Point mutations in an antibody Fv designed against a Moraxellaceae antirepressor domain

The starting design was an antibody Fv modelled against an antirepressor protein C-terminal domain-containing protein from Moraxellaceae, of which the sequence shown may be one domain. All structures were computed, and every effect on binding was a prediction rather than a measurement.

Target: MIQQNLPFVPVKSAGTTPSYCLSTVAKMLQLSPRKFIQWLATNHYIFKRQSQSAWEAYQSHVNSNLLTHHMIRIEHRSGEVSFEMQVRVTDKGINHFTQVLA

Starting design: VH: EVQLLESGGGLVQPGGSLRLSCAASGFTFSKYAMSWVRQAPGKGLEWVSAIKKTADITYYADSVKGRFTISRDNSKNTLYLQMNSLRAEDTAVYYCAKLPSLADGEGFWGQGTLVTVSS VL: DIVMTQSPDSLAVSLGERATINCKSSQSLYLNFKKKNALAWYQQKPGQPPKLLIYWASTRESGVPDRFSGSGSGTDFTLTISSLQAEDVAVYYCQQYRSYPFTFGQGTKVEIK

The predicted pose of the binder on its target:
């Protein structure tokens, strides 16, 4: 199914709630990024729509403000533009994962 | 009251193996990362290994990598250290410990179990 | 690996006087997201396991007397015993939990002068 009307998920604007990429949070928690991401997937924090898709956060964890999304605009050498969603962890999420994983 | 009780120490020849156990009580064992720390006679403390709450995340000091394996059984509240290819320099009192972590600051130590590696 | 260096190696202090032990780390122990330093202090008496005194550089563990205090940040840390008592004769260790592998200082022996 091709979805032309995919909503552009709002990304944290300047001066609002800070967020951190998964690899940065893994390092804060003394974990390898691979193990952290695998744990997040296994425990239903993140998922992929298809095997080669970017990771996405489950909506319940977005609603509870543990995770958020950051949209990245990618301009390819061909001139083609694509959008990629990046899962980010909020300050609340860091505190949560510290309690669960540290 | 919190208790950590080590067992399994003894005299072993170089190249031999031992398995240490640590029985935990008085706290929710499954909520904490656990460590082994050793102290050679008359020497200081050396951290040996740690295992996180998820039993598949482990860390080792370089001096023991490839020879020692830390594990835990949360259903039995027990921490283990499998020690293979033992060397004279592994001779020490081995402590089971919960060390301060990023999540909490509490620290608990067992009384230790002596491992002597001698020909 | 983060190397922890204590000074002095041994210290003799009269009863009731102040004892000061220094600990230096080869890398900063500060964690920005915690706004704290991942540094602990332990006391070990002969024939006993270590006992936690201080964590997060300056937070006293429950049941530890007020005369024990920790200070410092980054790479330089201090354990102070404000009025040394006979039961404080022990070896003291600093320990970092900033990064694996966790590491201890070499120890400082405190004695009565």

Antibody residues are prefixed H: (heavy) or L: (light) and numbered sequentially along each chain; unprefixed residues belong to the target.

The Fv sat across the target's Gln30 loop and C-terminal helix. H:Tyr59, L:Tyr97 and L:Arg98 hydrogen-bonded with the Gln30 backbone, while H:Leu102 and L:Tyr100 rested against that residue. H:Lys53 and H:Ala103 held the helix through hydrogen bonds to Gln99. On the flanks, H:Ile57 touched Leu31, and L:Phe33 covered Met28 and Ile94. Each design was made from, and compared with, the best so far, termed the baseline.

(1) H:Ile57Asn + H:Leu102Phe left predicted affinity about the same. In CDR-H2, asparagine kept the isoleucine's contact with Leu31, and in CDR-H3, phenylalanine lay against Gln30 as leucine had. Nearby, H:Lys52 gained a hydrogen bond to the Leu29 backbone. Neither substituted residue reached a new partner, which may explain the lack of change. The starting design remained the baseline.

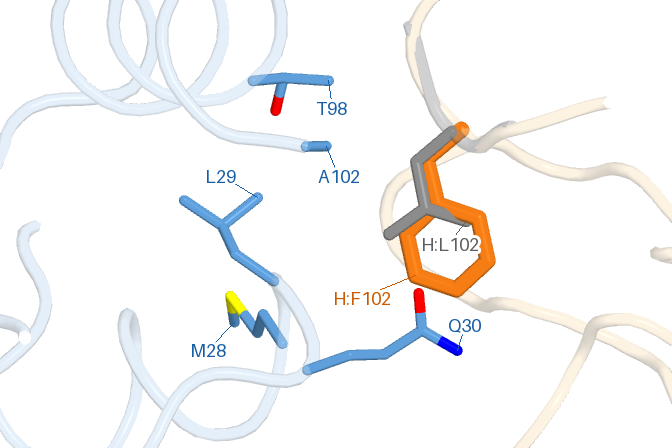
H:Leu102Phe near Met28, Leu29, Gln30, Thr98 and Ala102, with the old side chain in gray, the new one in orange and target residues in blue. Only one of the repeated predictions is pictured each time, with dashes for its possible hydrogen bonds; some don't hold up in repeat predictions, and the text doesn't count them.

(2) With H:Ile57Phe + L:Tyr97Phe, predicted affinity was higher. Where isoleucine had met only Leu31, H:Phe57 also reached Lys35, Trp39 and Leu101, a largely hydrophobic surface suited to a broad aromatic ring. In CDR-L3, L:Phe97 retained the main-chain hydrogen bond to Gln30. The contacts pointed to H:Phe57, although the pair alone could not establish this. Both mutations entered the baseline.

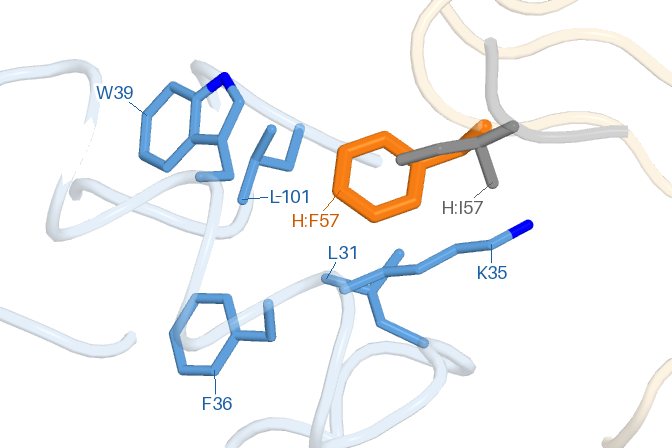
H:Ile57Phe with Leu31, Lys35, Phe36, Trp39 and Leu101.

(3) The reversion L:Phe97Tyr made no appreciable difference to predicted affinity. Either residue bonded to Gln30 through its main chain, so the tyrosine hydroxyl appeared irrelevant. Because this design differed from the start only by H:Ile57Phe, it assigned the preceding gain to that mutation. The baseline kept L:Phe97.

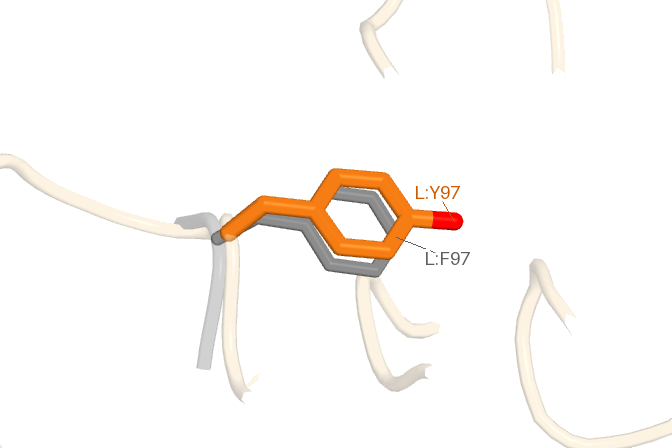
L:Phe97Tyr, with no target residue close enough to be drawn.

(4) Predicted affinity was essentially unchanged by H:Asp56Ser. This CDR-H2 aspartate had only grazed Lys35 and Trp39, and serine grazed Lys35 alone. Neither short, polar side chain seemed to engage the helix, and the negative charge evidently added little despite the nearby lysine. The mutation was not retained.

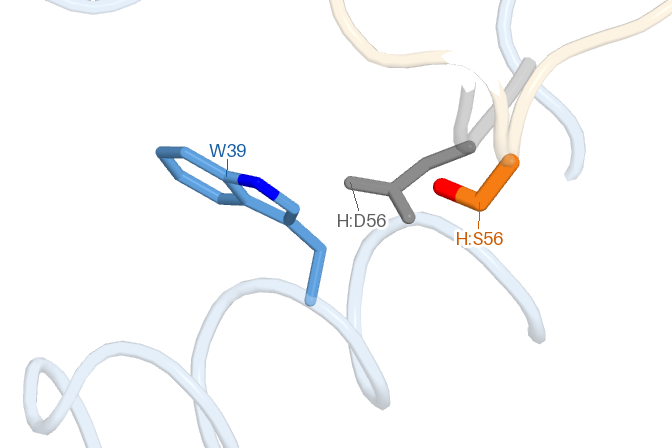
H:Asp56Ser beside Trp39.

(5) H:Tyr59Gly + L:Arg98Tyr gave a predicted affinity similar to the baseline's. Glycine gave up the CDR-H2 tyrosine's hydrogen bond to the Gln30 backbone, and L:Tyr100 also lost contact with Gln30. However, H:Lys52 gained a hydrogen bond to that residue, possibly compensating. In CDR-L3, L:Tyr98 preserved the arginine's main-chain bond to Gln30. Neither mutation was kept.

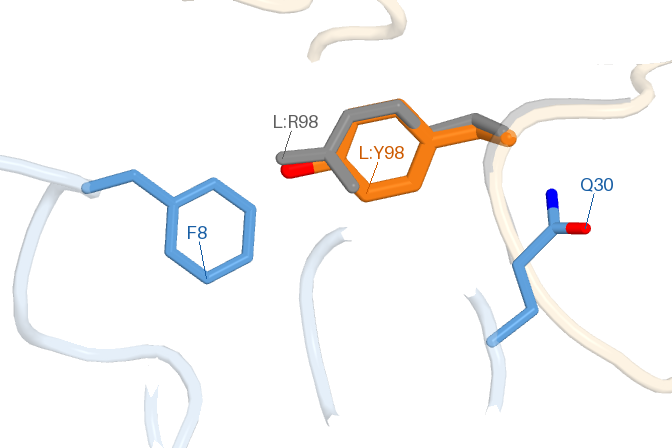
L:Arg98Tyr with Phe8 and Gln30, the old binder being laid onto the new pose.

(6) L:Phe33Ser made predicted affinity much lower. The CDR-L1 phenylalanine had covered Met28 and Ile94, whereas the serine variant could not be placed reliably on the target, so its contacts could not be read. A small polar side chain presumably left this hydrophobic patch uncovered and removed a light-chain anchor. L:Phe33 stayed.

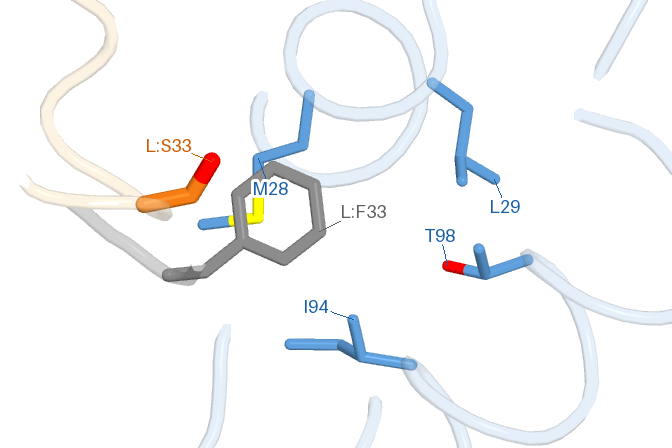
L:Phe33Ser with Met28, Leu29, Ile94 and Thr98.

(7) For H:Lys52Arg + H:Lys53Arg, both in CDR-H2, predicted affinity was higher. H:Lys52 had simply rested against Ala102; H:Arg52 kept that contact, added Leu31 and hydrogen-bonded with the backbones of Leu29, Gln30 and Leu101. H:Arg53 retained the lysine's bond to the Gln99 backbone, lay along Val100, Leu101 and Ala102, and formed a main-chain hydrogen bond with Ala102.

Charge was conserved, so the gain probably came from the guanidinium group, which can donate hydrogen bonds in several directions and suits the exposed carbonyls at helix ends. The separate contributions were not resolved, and both arginines joined the baseline.

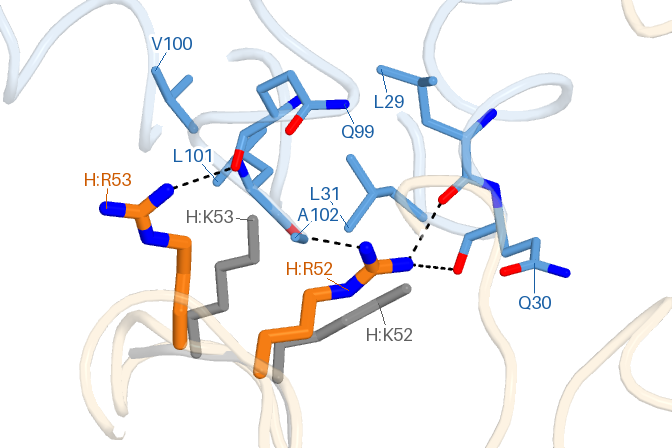
H:Lys52Arg + H:Lys53Arg with Leu29, Gln30, Leu31 and target residues Gln99 to Ala102.

(8) After L:Phe33His, predicted affinity stayed about level. Histidine lost the contact with Ile94 but still lay against Met28 and added a hydrogen bond to its backbone; elsewhere, H:Tyr59 lost its bond to Gln30. Taken with the serine variant, this suggested that the position needed a ring large enough to cover Met28, and that the ring could be polar. The baseline was unchanged.

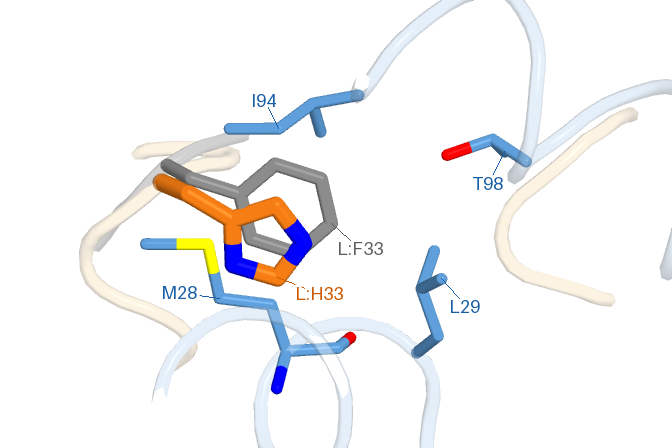
L:Phe33His with Met28, Leu29, Ile94 and Thr98.

(9) H:Arg52Ile + H:Ala103Tyr led to a far lower predicted affinity. No dependable binding arrangement emerged. Isoleucine could not have reproduced the arginine's side-chain hydrogen bonds to Leu29, Gln30 and Leu101, and tyrosine may have been too bulky where the CDR-H3 main chain had bonded to Gln99. Either or both could have been responsible, and both were discarded.

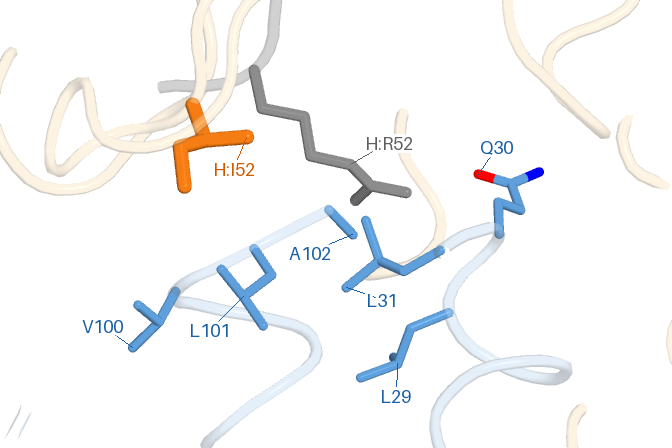
H:Arg52Ile with Leu29, Gln30, Leu31, Val100, Leu101 and Ala102.

(10) H:Asp56Ile resulted in higher predicted affinity. Whereas aspartate had only skimmed Trp39, isoleucine settled against it and made a main-chain hydrogen bond to Lys35. The adjacent H:Phe57 exchanged its contacts with Trp39 and Leu101 for one with Phe36. Since serine had brought no benefit, the gain was more plausibly due to nonpolar bulk against the indole ring than to removal of the charge. This design became the baseline.

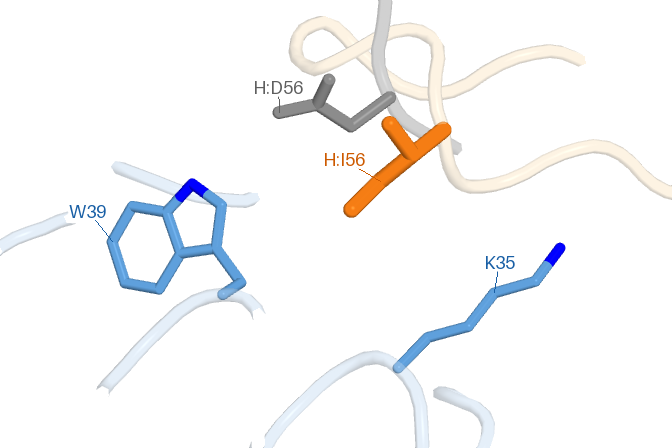
H:Asp56Ile with Lys35 and Trp39.

(11) Predicted affinity was much lower with H:Arg52Phe. The ring touched Leu31 and Leu101 but could not replace the arginine's hydrogen bonds to the Leu29 and Leu101 backbones. H:Arg53 also lost its hold on Ala102, though it gained a bond to the Val100 backbone. This single mutation indicated that hydrophobic contact was a poor substitute for hydrogen-bond donation here, consistent with the isoleucine-containing design 9. H:Arg52 was retained.

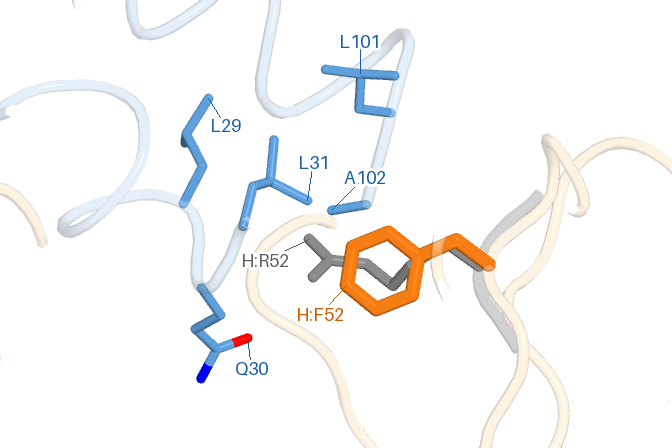
H:Arg52Phe with Leu29, Gln30, Leu31, Leu101 and Ala102.

(12) The pair H:Ala103Met + L:Phe102His had a lower predicted affinity than the baseline. Methionine lay against Gln99 and Ala102 but lacked the alanine's main-chain hydrogen bond to Gln99. In CDR-L3, histidine formed a hydrogen bond with Gln30, which phenylalanine had only brushed, while H:Ile56 lost its bond to Lys35. A larger residue at H:103 may have displaced the loop, but the two effects were not separated. Neither mutation was carried forward.

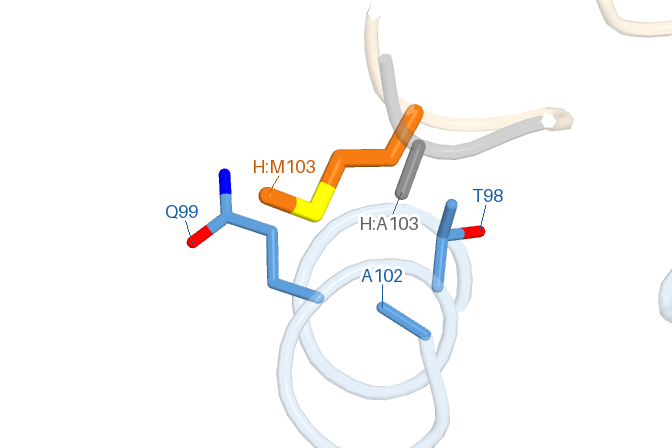
H:Ala103Met with Thr98, Gln99 and Ala102.

(13) L:Arg98Ser had little effect on predicted affinity. Serine maintained the main-chain hydrogen bond to Gln30, as tyrosine had in design 5. That such different side chains were tolerated suggested that this position contributed mainly through its backbone. The baseline kept L:Arg98.

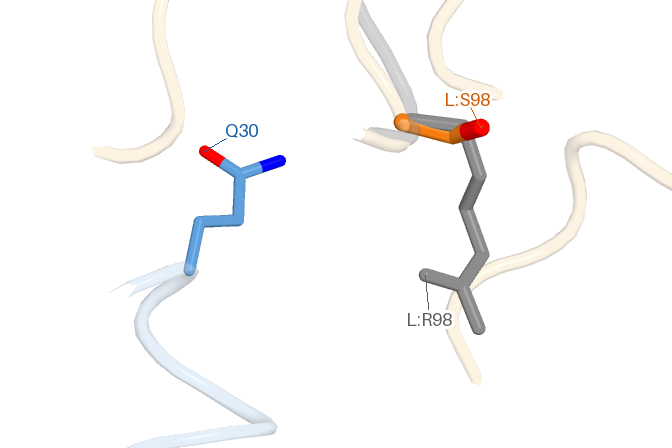
L:Arg98Ser beside Gln30.

(14) On introducing H:Phe57Asp + L:Tyr100Gln, predicted affinity became far lower. Aspartate still touched Leu31 and formed a salt bridge with Lys35, but the contact with Phe36 disappeared, as did the H:Ile56 bond to Lys35. In CDR-L3, glutamine scarcely reached Gln30, against which the tyrosine had rested. An exposed salt bridge probably could not repay the loss of aromatic contact, although the share of each mutation was unknown. The baseline stood.

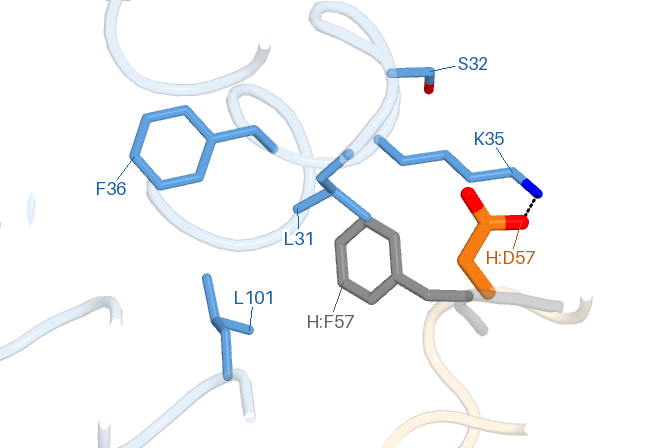
H:Phe57Asp with Leu31, Ser32, Lys35, Phe36 and Leu101.

(15) The double reversion H:Ile56Asp + L:Phe97Tyr gave lower predicted affinity. Aspartate touched Trp39 but lacked the main-chain bond to Lys35, and H:Phe57 returned from Phe36 to Trp39 and Leu101. L:Tyr97 bonded to Gln30 as before. Since the light-chain reversion had been neutral in design 3, the loss most likely arose at H:56, mirroring design 10. Neither reversion was adopted.

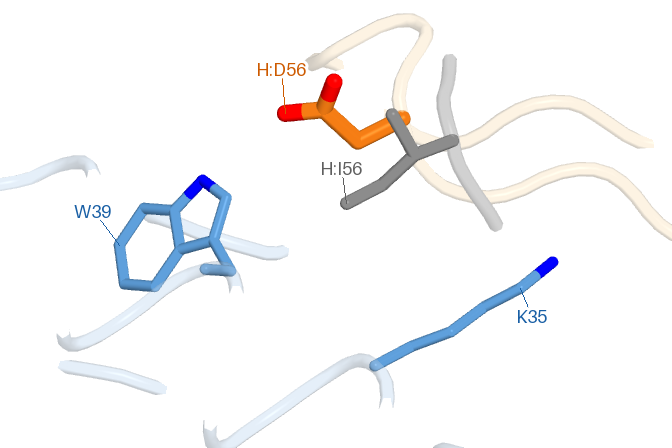
H:Ile56Asp with Lys35 and Trp39.

The best design overall was design 10, carrying H:Lys52Arg + H:Lys53Arg + H:Asp56Ile + H:Ile57Phe + L:Tyr97Phe. Its predicted affinity was much higher than that of the starting design, and its interface was modelled with confidence.

Final design: VH: EVQLLESGGGLVQPGGSLRLSCAASGFTFSKYAMSWVRQAPGKGLEWVSAIRRTAIFTYYADSVKGRFTISRDNSKNTLYLQMNSLRAEDTAVYYCAKLPSLADGEGFWGQGTLVTVSS VL: DIVMTQSPDSLAVSLGERATINCKSSQSLYLNFKKKNALAWYQQKPGQPPKLLIYWASTRESGVPDRFSGSGSGTDFTLTISSLQAEDVAVYYCQQFRSYPFTFGQGTKVEIK

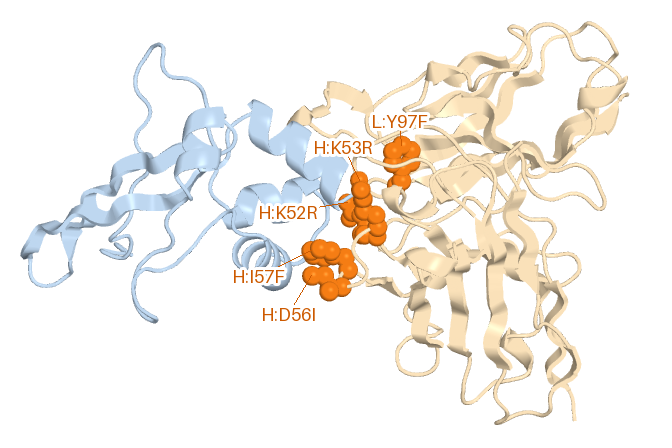
The final complex, with the target in pale blue, the binder in pale orange and side chains differing from the start as orange spheres.

In summary, the predictions favored a CDR-H2 that combined hydrogen-bond donors with a hydrophobic edge. Arginines at H:52 and H:53, introduced together, engaged the backbone around Leu29 and Gln99 to Ala102. Isoleucine at H:56 suited Trp39, and phenylalanine at H:57 suited Leu31, Lys35 and Phe36. On the light chain, the predictions favored a ring at L:33 over Met28, either phenylalanine or histidine. L:97 and L:98 bonded to Gln30 through their main chains and tolerated the substitutions tried.

The predictions disfavored a hydrophobic replacement for H:Arg52, serine at L:33 and a return to aspartate at H:56. On the weaker evidence of paired mutations, they also favored keeping H:103 small, retaining L:Tyr100 and not trading the ring at H:57 for a salt bridge.